# Reading an antibody interface on a tetratricopeptide repeat protein

The starting design is an antibody Fv that the model cannot place with confidence on its target, a tetratricopeptide repeat protein from a Saprospiraceae bacterium. All structures and binding effects here are computed, not measured.

Target: MDRVALLTSYLEETPDDPFLHFALAQEYANQQKTEEAIKKYEYLLREHPDYVGTYYHAGQAYEQLDNAERAMEIYNLGINVALRLQDKHSASELEGVKMLLEEKL

Starting design: VH: QVQLVQSGAEVKKPGSSVKVSCKASGGTSRYDSVSWVRQAPGQGLEWMGGIVLLKGTANYAQKFQGRVTITADESTSTAYMELSSLRSEDTAVYYCARDREFNFYLEFWGQGTLVTVSS VL: DIQMTQSPSSLSASVGDRVTITCRASQSIRNDLNWYQQKPGKAPKLLIYAASNLQSGVPSRFSGSGSGTDFTLTISSLQPEDFATYYCQQYGNFPFTFGQGTKVEIK

In silico complex, binder last:
């Protein structure tokens, strides 16, 4: 049994837990299954928009697929959420990757 | 920083049981797991089993299935490993090790507990 | 269970040498492999996680590489404090399993 199977089994009992969905997305990304990871990040953006950890990683995943438009959109959304939640660390990280992406365009 | 402190050394007779505790302090998470790893004198490391704290779900190596029970008490931040039907070849140092939130990188280790089984 | 085989079982090396230790899995574990260092009387210490990621506080002379079934731990310039036993460990499937260890000795 691998980590995807373990996390999936836990989601059967608590299907709305944002940490478990995020952990599963991170594991798909680690397995280089970027499209599967993005499906989970998009679920989190829709159902748990205040889960701040999503925005950085979802944007990075879209950059891997050369979708700079969606990545930029996600970084901007994340900056707004992080500032609203007074999470200065996350806001700073997102602003940094946004600037790096802008330099590539 | 997470620190793990284990219970003290034990001397046991064959056929008895031992229960080793592992108390965590510091920045722990309910999403962590705890593994138990033993090392017989002059031998390598052997994974015995582990517990994922979120659901209290334990997994065991086949060699120990039926003799080992791994539990956790979140109220005291303590994990336990009980090994029954002890034999002389169970003489070893028993380590607990803890990861961060399902990553299974055994980053934090207890100091080890020597269990000696002798007649 | 996934068997992990390390090579060599032991080696002798001098300070400054480049040391390479290999680990082979009996089936693919992708990059789900950790490396640990253990000194006598001490608990193991995590060096490398996910095949190639250096754990915080571990000197940059340590590196890991490989994926699938074949993995390598490299010490680019051996130091006196590096004489220890090294273990690989897979976590791709339960039960987790360790290699038998590689003892690195001074000579």
């Amino acid at each position: 049994m691998d980590r995807v199977a373990l996390l999936t089994s836990y989601l059967e009992e608590t299907p709305d837990d944002p940490f478990l969905h995020f952990a599963l997305a991170q594991e798909y990304a680690n397995q280089q299954k970027t499209e599967e990871a993005i499906k989970k990040y998009e679920y989190l953006l829709r159902e748990h928009p205040d889960y701040v950890g999503t925005y950085y990683h979802a944007g990075q995943a879209y950059e891997q697929l050369d979708n700079a438009e969606r990545a930029m959109e996600i970084y901007n959304l994340g900056i707004n959420v992080a500032l609203r939640l007074q999470d200065k660390h996350s806001a700073s990280e997102l602003e940094g990757v946004k600037m790096l992406l802008e330099e590539k365009l | 920083q997470v620190q793990l402190v284990q219970s003290g050394a034990e001397v046991k007779k064959p056929g008895s049981s031992v229960k080793v505790s592992c108390k965590a302090s510091g920045g722990t998470s309910r999403y962590d797991s705890v593994s138990w790893v033993r090392q017989a004198p002059g031998q390598g490391l052997e994974w015995m089993g582990g517990i994922v704290l979120l659901k209290g779900t334990a997994n065991y190596a086949q060699k120990f299935q039926g003799r080992v029970t791994i539990t956790a008490d979140e109220s005291t931040s303590t994990a336990y490993m009980e090994l029954s039907s002890l034999r002389s070849e169970d003489t070893a140092v028993y380590y607990c090790a803890r990861d961060r939130e399902f990553n299974f990188y055994l980053e934090f280790w207890g100091q080890g507990t020597l269990v000696t089984v002798s007649s | 269970d996934i068997q992990m085989t390390q090579s060599p079982s032991s080696l002798s090396a001098s300070v400054g040498d480049r040391v390479t230790i290999t680990c082979r899995a009996s089936q693919s574990i992708r990059n789900d492999l950790n490396w640990y260092q253990q000194k006598p009387g001490k608990a193991p210490k995590l060096l490398i996680y996910a095949a190639s990621n250096l754990q915080s506080g571990v000197p940059s002379r340590f590196s890991g590489s490989g994926s699938g079934t074949d993995f390598t731990l490299t010490i680019s310039s051996l130091q006196p404090e590096d004489f220890a036993t090294y273990y690989c460990q897979q976590y791709g499937n339960f039960p987790f399993t360790f290699g038998q260890g590689t003892k690195v000795e001074i000579k």

H: and L: mark heavy- and light-chain residues, numbered sequentially along each chain; unprefixed residues belong to the target. Each candidate is built from, and compared with, the current lead, initially the starting design.

## Candidate 1

What happens with H:p.Val52Phe in CDR-H2, plus L:p.Tyr91Asp and L:p.Phe94His in CDR-L3?

Prediction: The candidate ranks lower. Neither design settles into a reliable pose, so contacts cannot explain the drop.

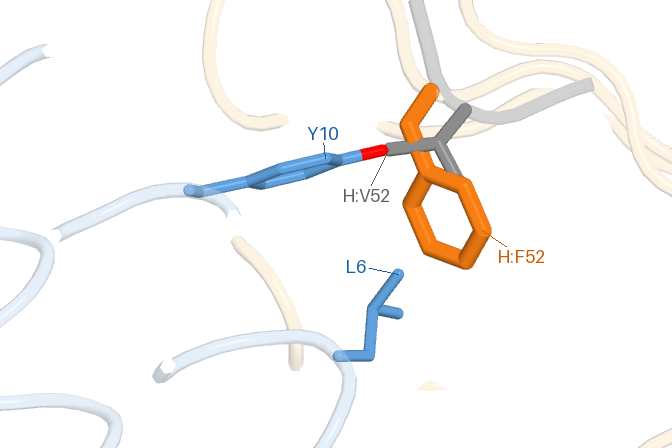
H:p.Val52Phe with Leu6 and Tyr10, showing the old side chain in gray, the new in orange and target residues in blue. These views use one predicted model apiece and draw its polar contacts as dashes; only those that persist from model to model count as bonds in the text.

## Candidate 2

How do L:p.Tyr91Asp and L:p.Phe94His fare by themselves?

Prediction: The pair is inferior by the score. Trading two aromatics for more polar side chains leaves the placement uncertain, and the starting design remains the current lead.

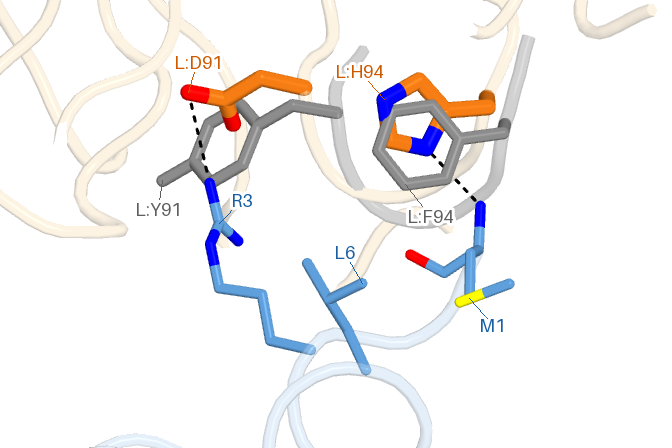
L:p.Tyr91Asp and L:p.Phe94His with Met1, Arg3 and Leu6.

## Candidate 3

What about L:p.Asn31Thr in CDR-L1 with L:p.Gly92Lys in CDR-L3?

Prediction: Both are predicted to be tolerated, with essentially no change in rank. L:Thr31 grazes Asn30, and L:Lys92 brushes Met1, Asp2 and Arg3. Such faint contacts seem to add little, and neither substitution is kept.

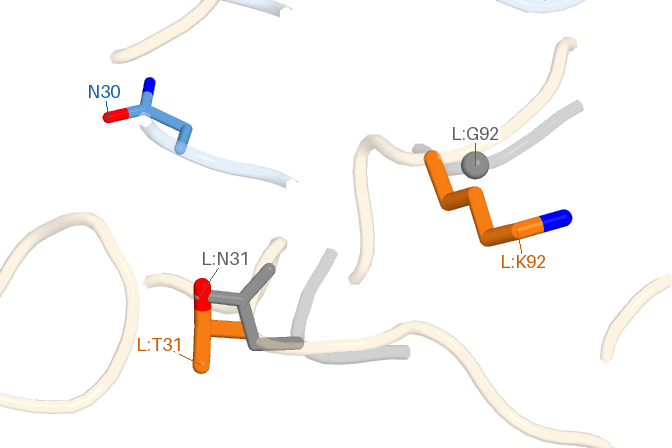
L:p.Gly92Lys and L:p.Asn31Thr with Asn30.

## Candidate 4

What follows from H:p.Val52Phe and H:p.Lys55Gly in CDR-H2, with H:p.Phe102Leu in CDR-H3?

Prediction: Predicted binding is far stronger, and this becomes the current lead. A defined pose emerges: H:Phe52 rests against Tyr10 and Leu20, H:Leu102 against Tyr10 and Phe19, and H:Gly55 just reaches Glu13.

Two hydrophobic side chains now share Tyr10, plausibly shielding a greasy helical patch from water. No single substitution can take the credit, and H:Phe52 did not secure a pose in candidate 1.

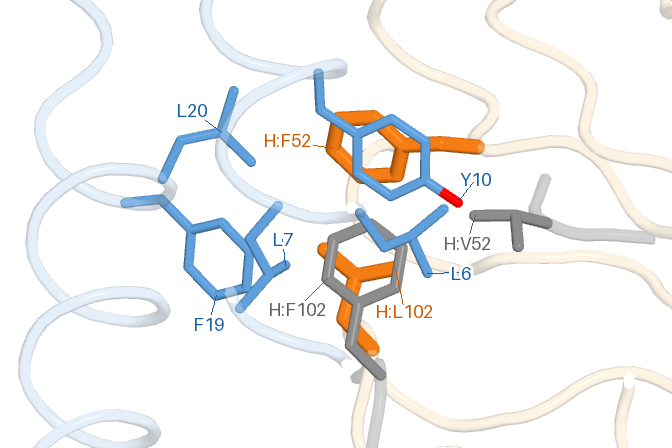
H:p.Phe102Leu and H:p.Val52Phe with Leu6, Leu7, Tyr10, Phe19 and Leu20.

## Candidate 5

How does the design respond to H:p.Tyr31Met in CDR-H1, L:p.Arg30Asn in CDR-L1 and L:p.Phe94Leu?

Prediction: It ranks far lower, and its pose becomes unreliable. In the current lead, H:Tyr31 hydrogen-bonds to Asp17 and lies against Phe19. L:Arg30 forms a salt bridge with Glu27, although it sits near the like-charged Arg3. L:Phe94 contacts Leu6 and pairs its backbone with that of Met1.

Methionine lacks tyrosine's hydrogen-bond donor and asparagine lacks arginine's charge, so either loss could contribute.

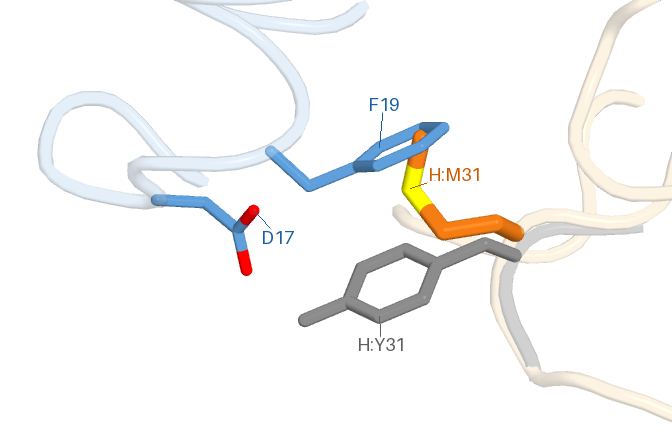
H:p.Tyr31Met with Asp17 and Phe19, overlaid on the earlier design's pose.

## Candidate 6

What do H:p.Leu54Phe in CDR-H2, L:p.Tyr91His and L:p.Phe94Met do together?

Prediction: They are predicted to be severely damaging. Beforehand, H:Leu54 leans on Thr14, L:Tyr91 lies against Arg3 with a backbone hydrogen bond, and L:Phe94 covers Leu6. Afterwards no dependable pose remains, so we cannot tell which reshaped contact matters.

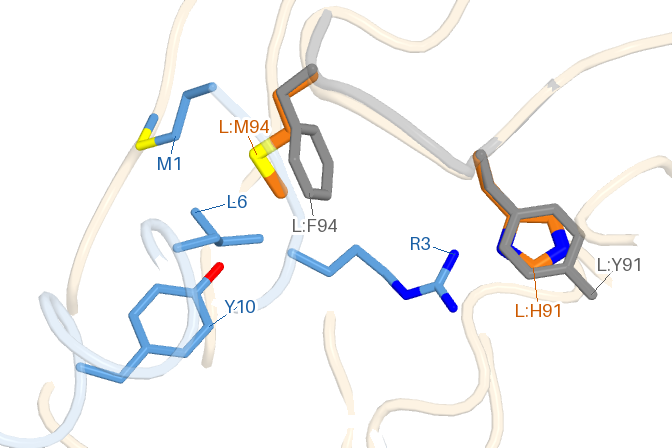
L:p.Phe94Met and L:p.Tyr91His with Met1, Arg3, Leu6 and Tyr10, overlaid on the earlier design's pose.

## Candidate 7

Where do L:p.Arg30Gly and L:p.Gly92Val leave us?

Prediction: Predicted binding is weaker. Removing L:Arg30 relieves the like-charge encounter with Arg3 but sacrifices the Glu27 salt bridge and contact with Gln31. L:Val92 merely skims Met1, where glycine skimmed Asp2 and Arg3, and H:Asn59 leaves Leu6. The salt bridge may be worth more than the repulsion costs.

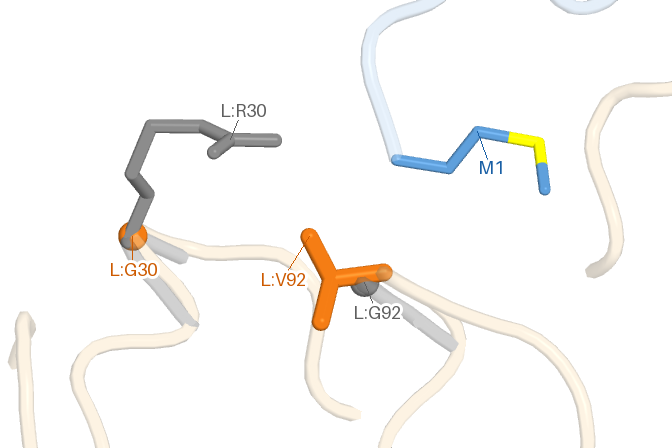
L:p.Arg30Gly and L:p.Gly92Val with Met1, the old binder overlaid on the new pose.

## Candidate 8

What is the effect of H:p.Ala58Thr in CDR-H2 with L:p.Phe94His?

Prediction: The candidate is superior by the score and becomes the current lead. Neither residue at H:58 holds a lasting target contact. L:His94 preserves phenylalanine's backbone bond to Met1 and its contact with Leu6, while H:Asn59 loses Leu6. A flat ring seems adequate at L:94, but these contacts do not explain the gain.

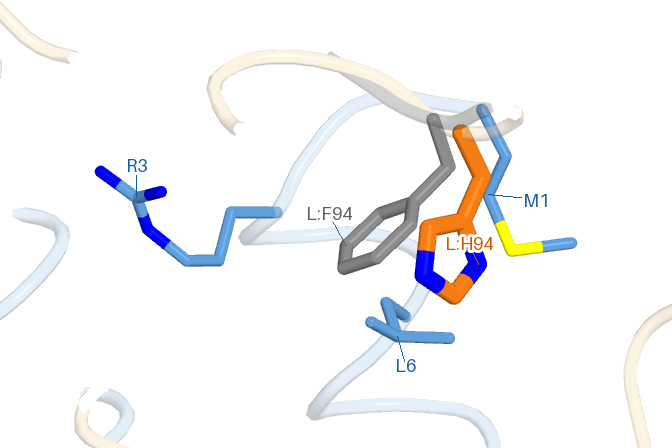
L:p.Phe94His with Met1, Arg3 and Leu6.

## Candidate 9

What comes of H:p.Gly55Leu, H:p.Leu102Trp and L:p.Tyr91Asp?

Prediction: This combination ranks lower. H:Leu55 reaches Tyr10 and Thr14, while H:Trp102 adds Leu6 and Ala23 to leucine's partners Leu7, Tyr10 and Phe19. L:Asp91 gains a salt bridge with Arg3.

However, H:Leu54 loses Thr14, and L:Asp32 comes close to the like-charged Glu27. The extra bulk may shift the fit: more contact need not mean a better interface.

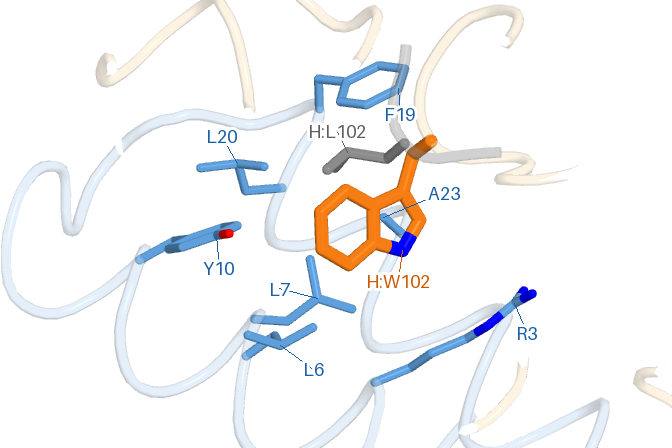
H:p.Leu102Trp with Arg3, Leu6, Leu7, Tyr10, Phe19, Leu20 and Ala23.

## Candidate 10

How do H:p.Ser33Thr in CDR-H1, H:p.Phe52Arg and L:p.Tyr91Phe compare?

Prediction: Predicted binding is much weaker, and the model loses confidence in the placement. H:Ser33 only brushed Tyr10, and L:Tyr91 lay against Arg3. The likeliest suspect is H:Arg52, which brings a charge where phenylalanine covered Tyr10 and Leu20, though it is not tested alone.

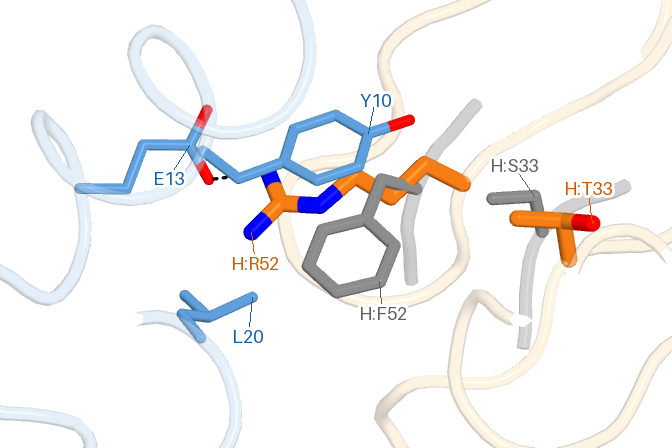
H:p.Phe52Arg and H:p.Ser33Thr with Tyr10, Glu13 and Leu20.

## Candidate 11

What changes with H:p.Tyr31His and L:p.Gly92Leu?

Prediction: The pair is predicted to be advantageous and is carried forward. Like tyrosine, H:His31 offers a ring and a hydrogen-bond donor, preserving the contacts with Asp17 and Phe19. L:Leu92, like the glycine it replaces, only grazes Arg3.

H:Leu54 gains Asp17, while L:Tyr91 stops lying against Arg3. The smaller ring might let the heavy chain settle closer, but that is an inference.

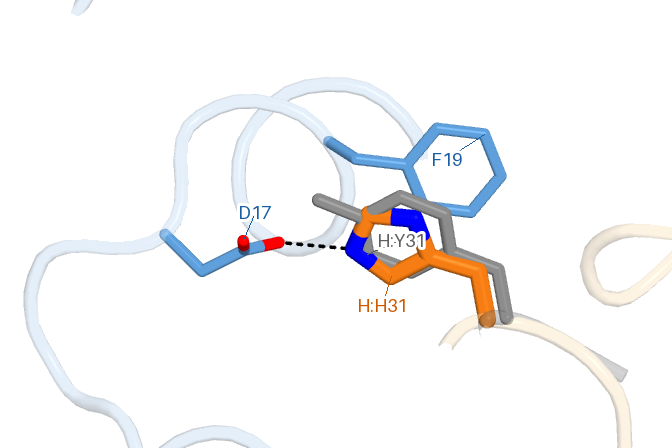
H:p.Tyr31His with Asp17 and Phe19.

## Candidate 12

What should we expect from H:p.Phe52Leu with H:p.Gly55Ala?

Prediction: The candidate is far inferior by the score. H:Leu52 still meets Tyr10 and Leu20, H:Ala55 presses on the Glu13 that glycine only brushed, and L:Asn93 loses Met1. These modest changes hardly explain so large a drop. Perhaps the patch prefers a ring, or the loop needs glycine's backbone freedom.

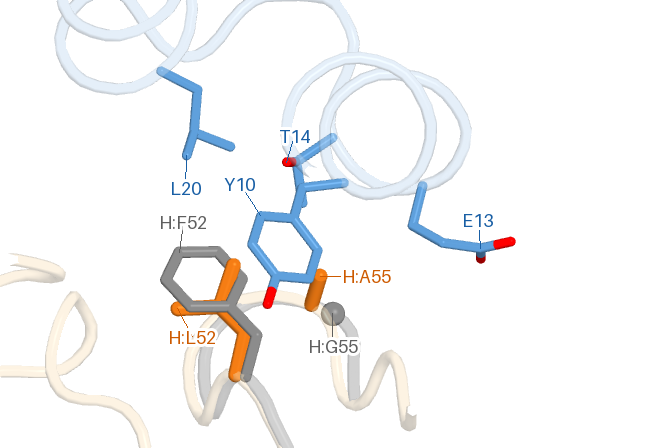
H:p.Phe52Leu and H:p.Gly55Ala with Tyr10, Glu13, Thr14 and Leu20.

## Candidate 13

And H:p.Phe52Tyr, H:p.Asn59Gly in CDR-H2 and L:p.Asp32Glu in CDR-L1?

Prediction: Predicted binding is weaker. H:Tyr52 retains Tyr10 and Leu20, and L:Glu32 retains the Arg3 salt bridge. H:Gly59 gives up faint contacts with Met1, Leu6 and Tyr10, while H:Thr57 gains Ser9.

Elsewhere, both H:His31 and H:Leu54 let go of Asp17, and the hydrogen bond disappears. That indirect loss may account for the decline.

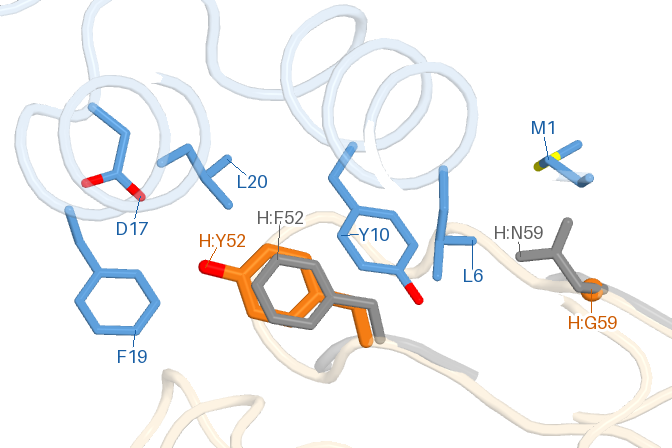
H:p.Phe52Tyr and H:p.Asn59Gly with Met1, Leu6, Tyr10, Asp17, Phe19 and Leu20.

## Candidate 14

How does H:p.Gly55Ser combine with H:p.Leu102Phe?

Prediction: The design ranks far lower and has no trustworthy pose. H:55 gains a side chain beside Glu13, and a rigid ring replaces the leucine that fitted against Tyr10 and Phe19. Either could disturb the fit.

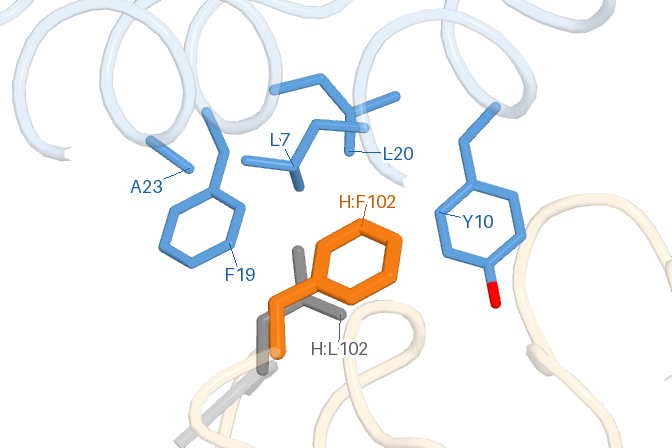
H:p.Leu102Phe with Leu7, Tyr10, Phe19, Leu20 and Ala23.

## Candidate 15

What results from H:p.His31Tyr, H:p.Glu101Lys in CDR-H3 and H:p.Leu102Phe?

Prediction: Heavy damage is predicted, and the placement becomes uncertain. All three original residues touched Phe19. Tyrosine served at H:31 earlier, so suspicion falls on the charge reversal at H:101 and on H:Phe102, which is shared with candidate 14.

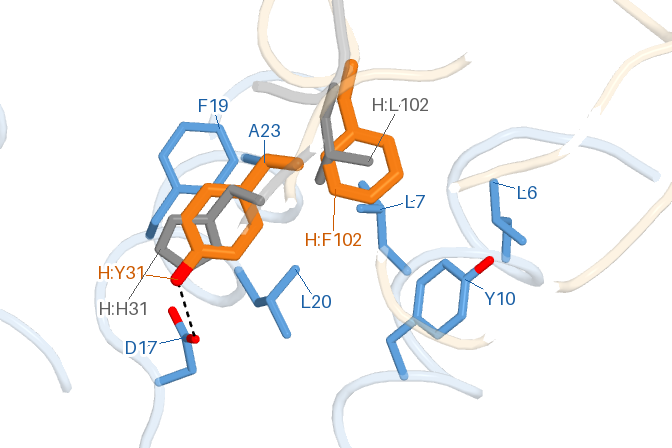
H:p.Leu102Phe and H:p.His31Tyr with Leu6, Leu7, Tyr10, Asp17, Phe19, Leu20 and Ala23.

## Candidate 16

What do we get from H:p.Phe52Tyr, H:p.Leu102Arg and L:p.Leu92Pro?

Prediction: Predicted binding is far weaker, with no reliable pose. H:Tyr52 still reached Tyr10 and Leu20 in candidate 13, which points toward the other substitutions. Arginine brings charge to leucine's hydrophobic seat at Tyr10 and Phe19, and proline may constrain CDR-L3 beside Arg3.

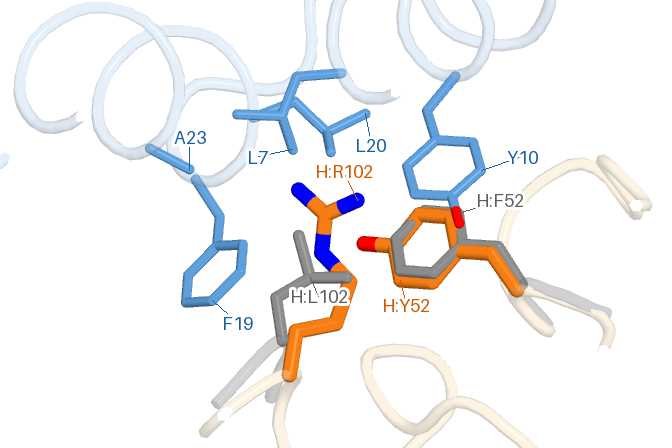
H:p.Leu102Arg and H:p.Phe52Tyr with Leu7, Tyr10, Phe19, Leu20 and Ala23, overlaid on the earlier design's pose.

## Candidate 17

How do H:p.Phe104Tyr in CDR-H3, L:p.Tyr91Asp and L:p.Asn93Gln in CDR-L3 fare?

Prediction: The candidate ranks higher and becomes the current lead. L:Asp91 keeps the backbone hydrogen bond to Arg3 and adds a salt bridge. H:Tyr104 stays against Arg3 but leaves Leu6, and L:Gln93 touches Met1 and Asp2 more lightly than asparagine did. L:Leu92 gains a backbone hydrogen bond to Arg3, and H:Leu102 reaches Leu7.

Better pairing with Arg3 is a plausible cause. Yet L:Asp91 also appears in candidates 1, 2 and 9, so it is no guarantee by itself.

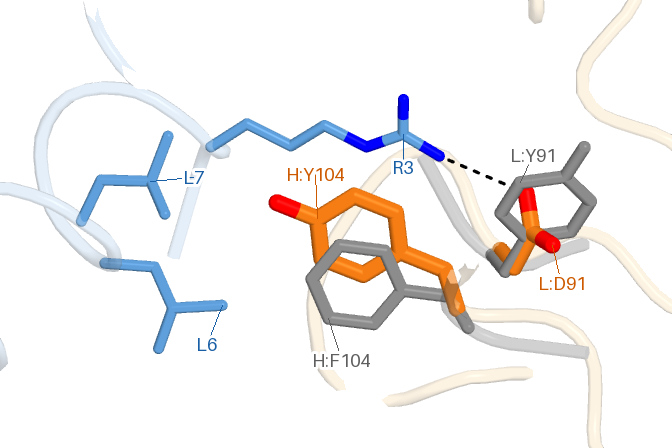
H:p.Phe104Tyr and L:p.Tyr91Asp with Arg3, Leu6 and Leu7.

## The resulting design

Candidate 17 is the best overall. It accumulates the substitutions of candidates 4, 8, 11 and 17, ranks far above the start and has a confidently modelled interface.

Final design: VH: QVQLVQSGAEVKKPGSSVKVSCKASGGTSRHDSVSWVRQAPGQGLEWMGGIFLLGGTTNYAQKFQGRVTITADESTSTAYMELSSLRSEDTAVYYCARDRELNYYLEFWGQGTLVTVSS VL: DIQMTQSPSSLSASVGDRVTITCRASQSIRNDLNWYQQKPGKAPKLLIYAASNLQSGVPSRFSGSGSGTDFTLTISSLQPEDFATYYCQQDLQHPFTFGQGTKVEIK

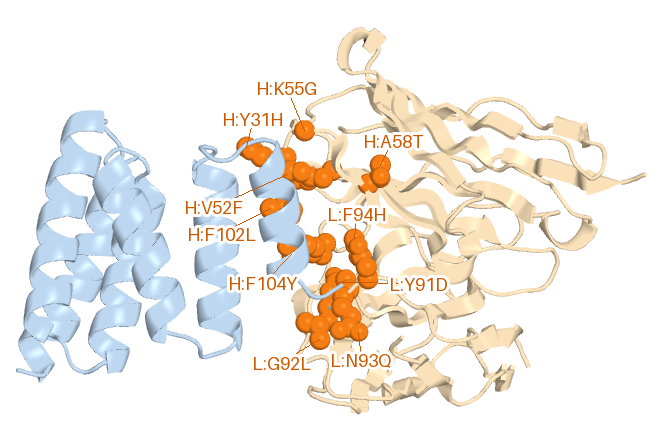
The whole final complex, with the target pale blue, the binder pale orange and side chains that differ from the start as orange spheres.

## What this target wants

The predictions favor hydrophobic cover for the helical patch of Leu7, Tyr10, Phe19 and Leu20, using phenylalanine at H:52 and leucine at H:102, with glycine nearby at H:55. H:Thr57 and H:Glu101 flank this core. At its edge, they favor a hydrogen-bonding ring at H:31 for Asp17, with H:Leu54 against Thr14 and Asp17.

Arg3 is best served by acids at L:32 and L:91, backbone hydrogen bonds from CDR-L3 and an aromatic at H:104. Positive L:Arg30 answers Glu27, while L:His94 covers Leu6 and pairs its backbone with Met1.

The predictions disfavor charge or added bulk at H:102, replacing H:Phe52 or H:Gly55, and surrendering the Asp17 or Glu27 contacts. Because every candidate combines substitutions, these preferences remain inferences about individual positions.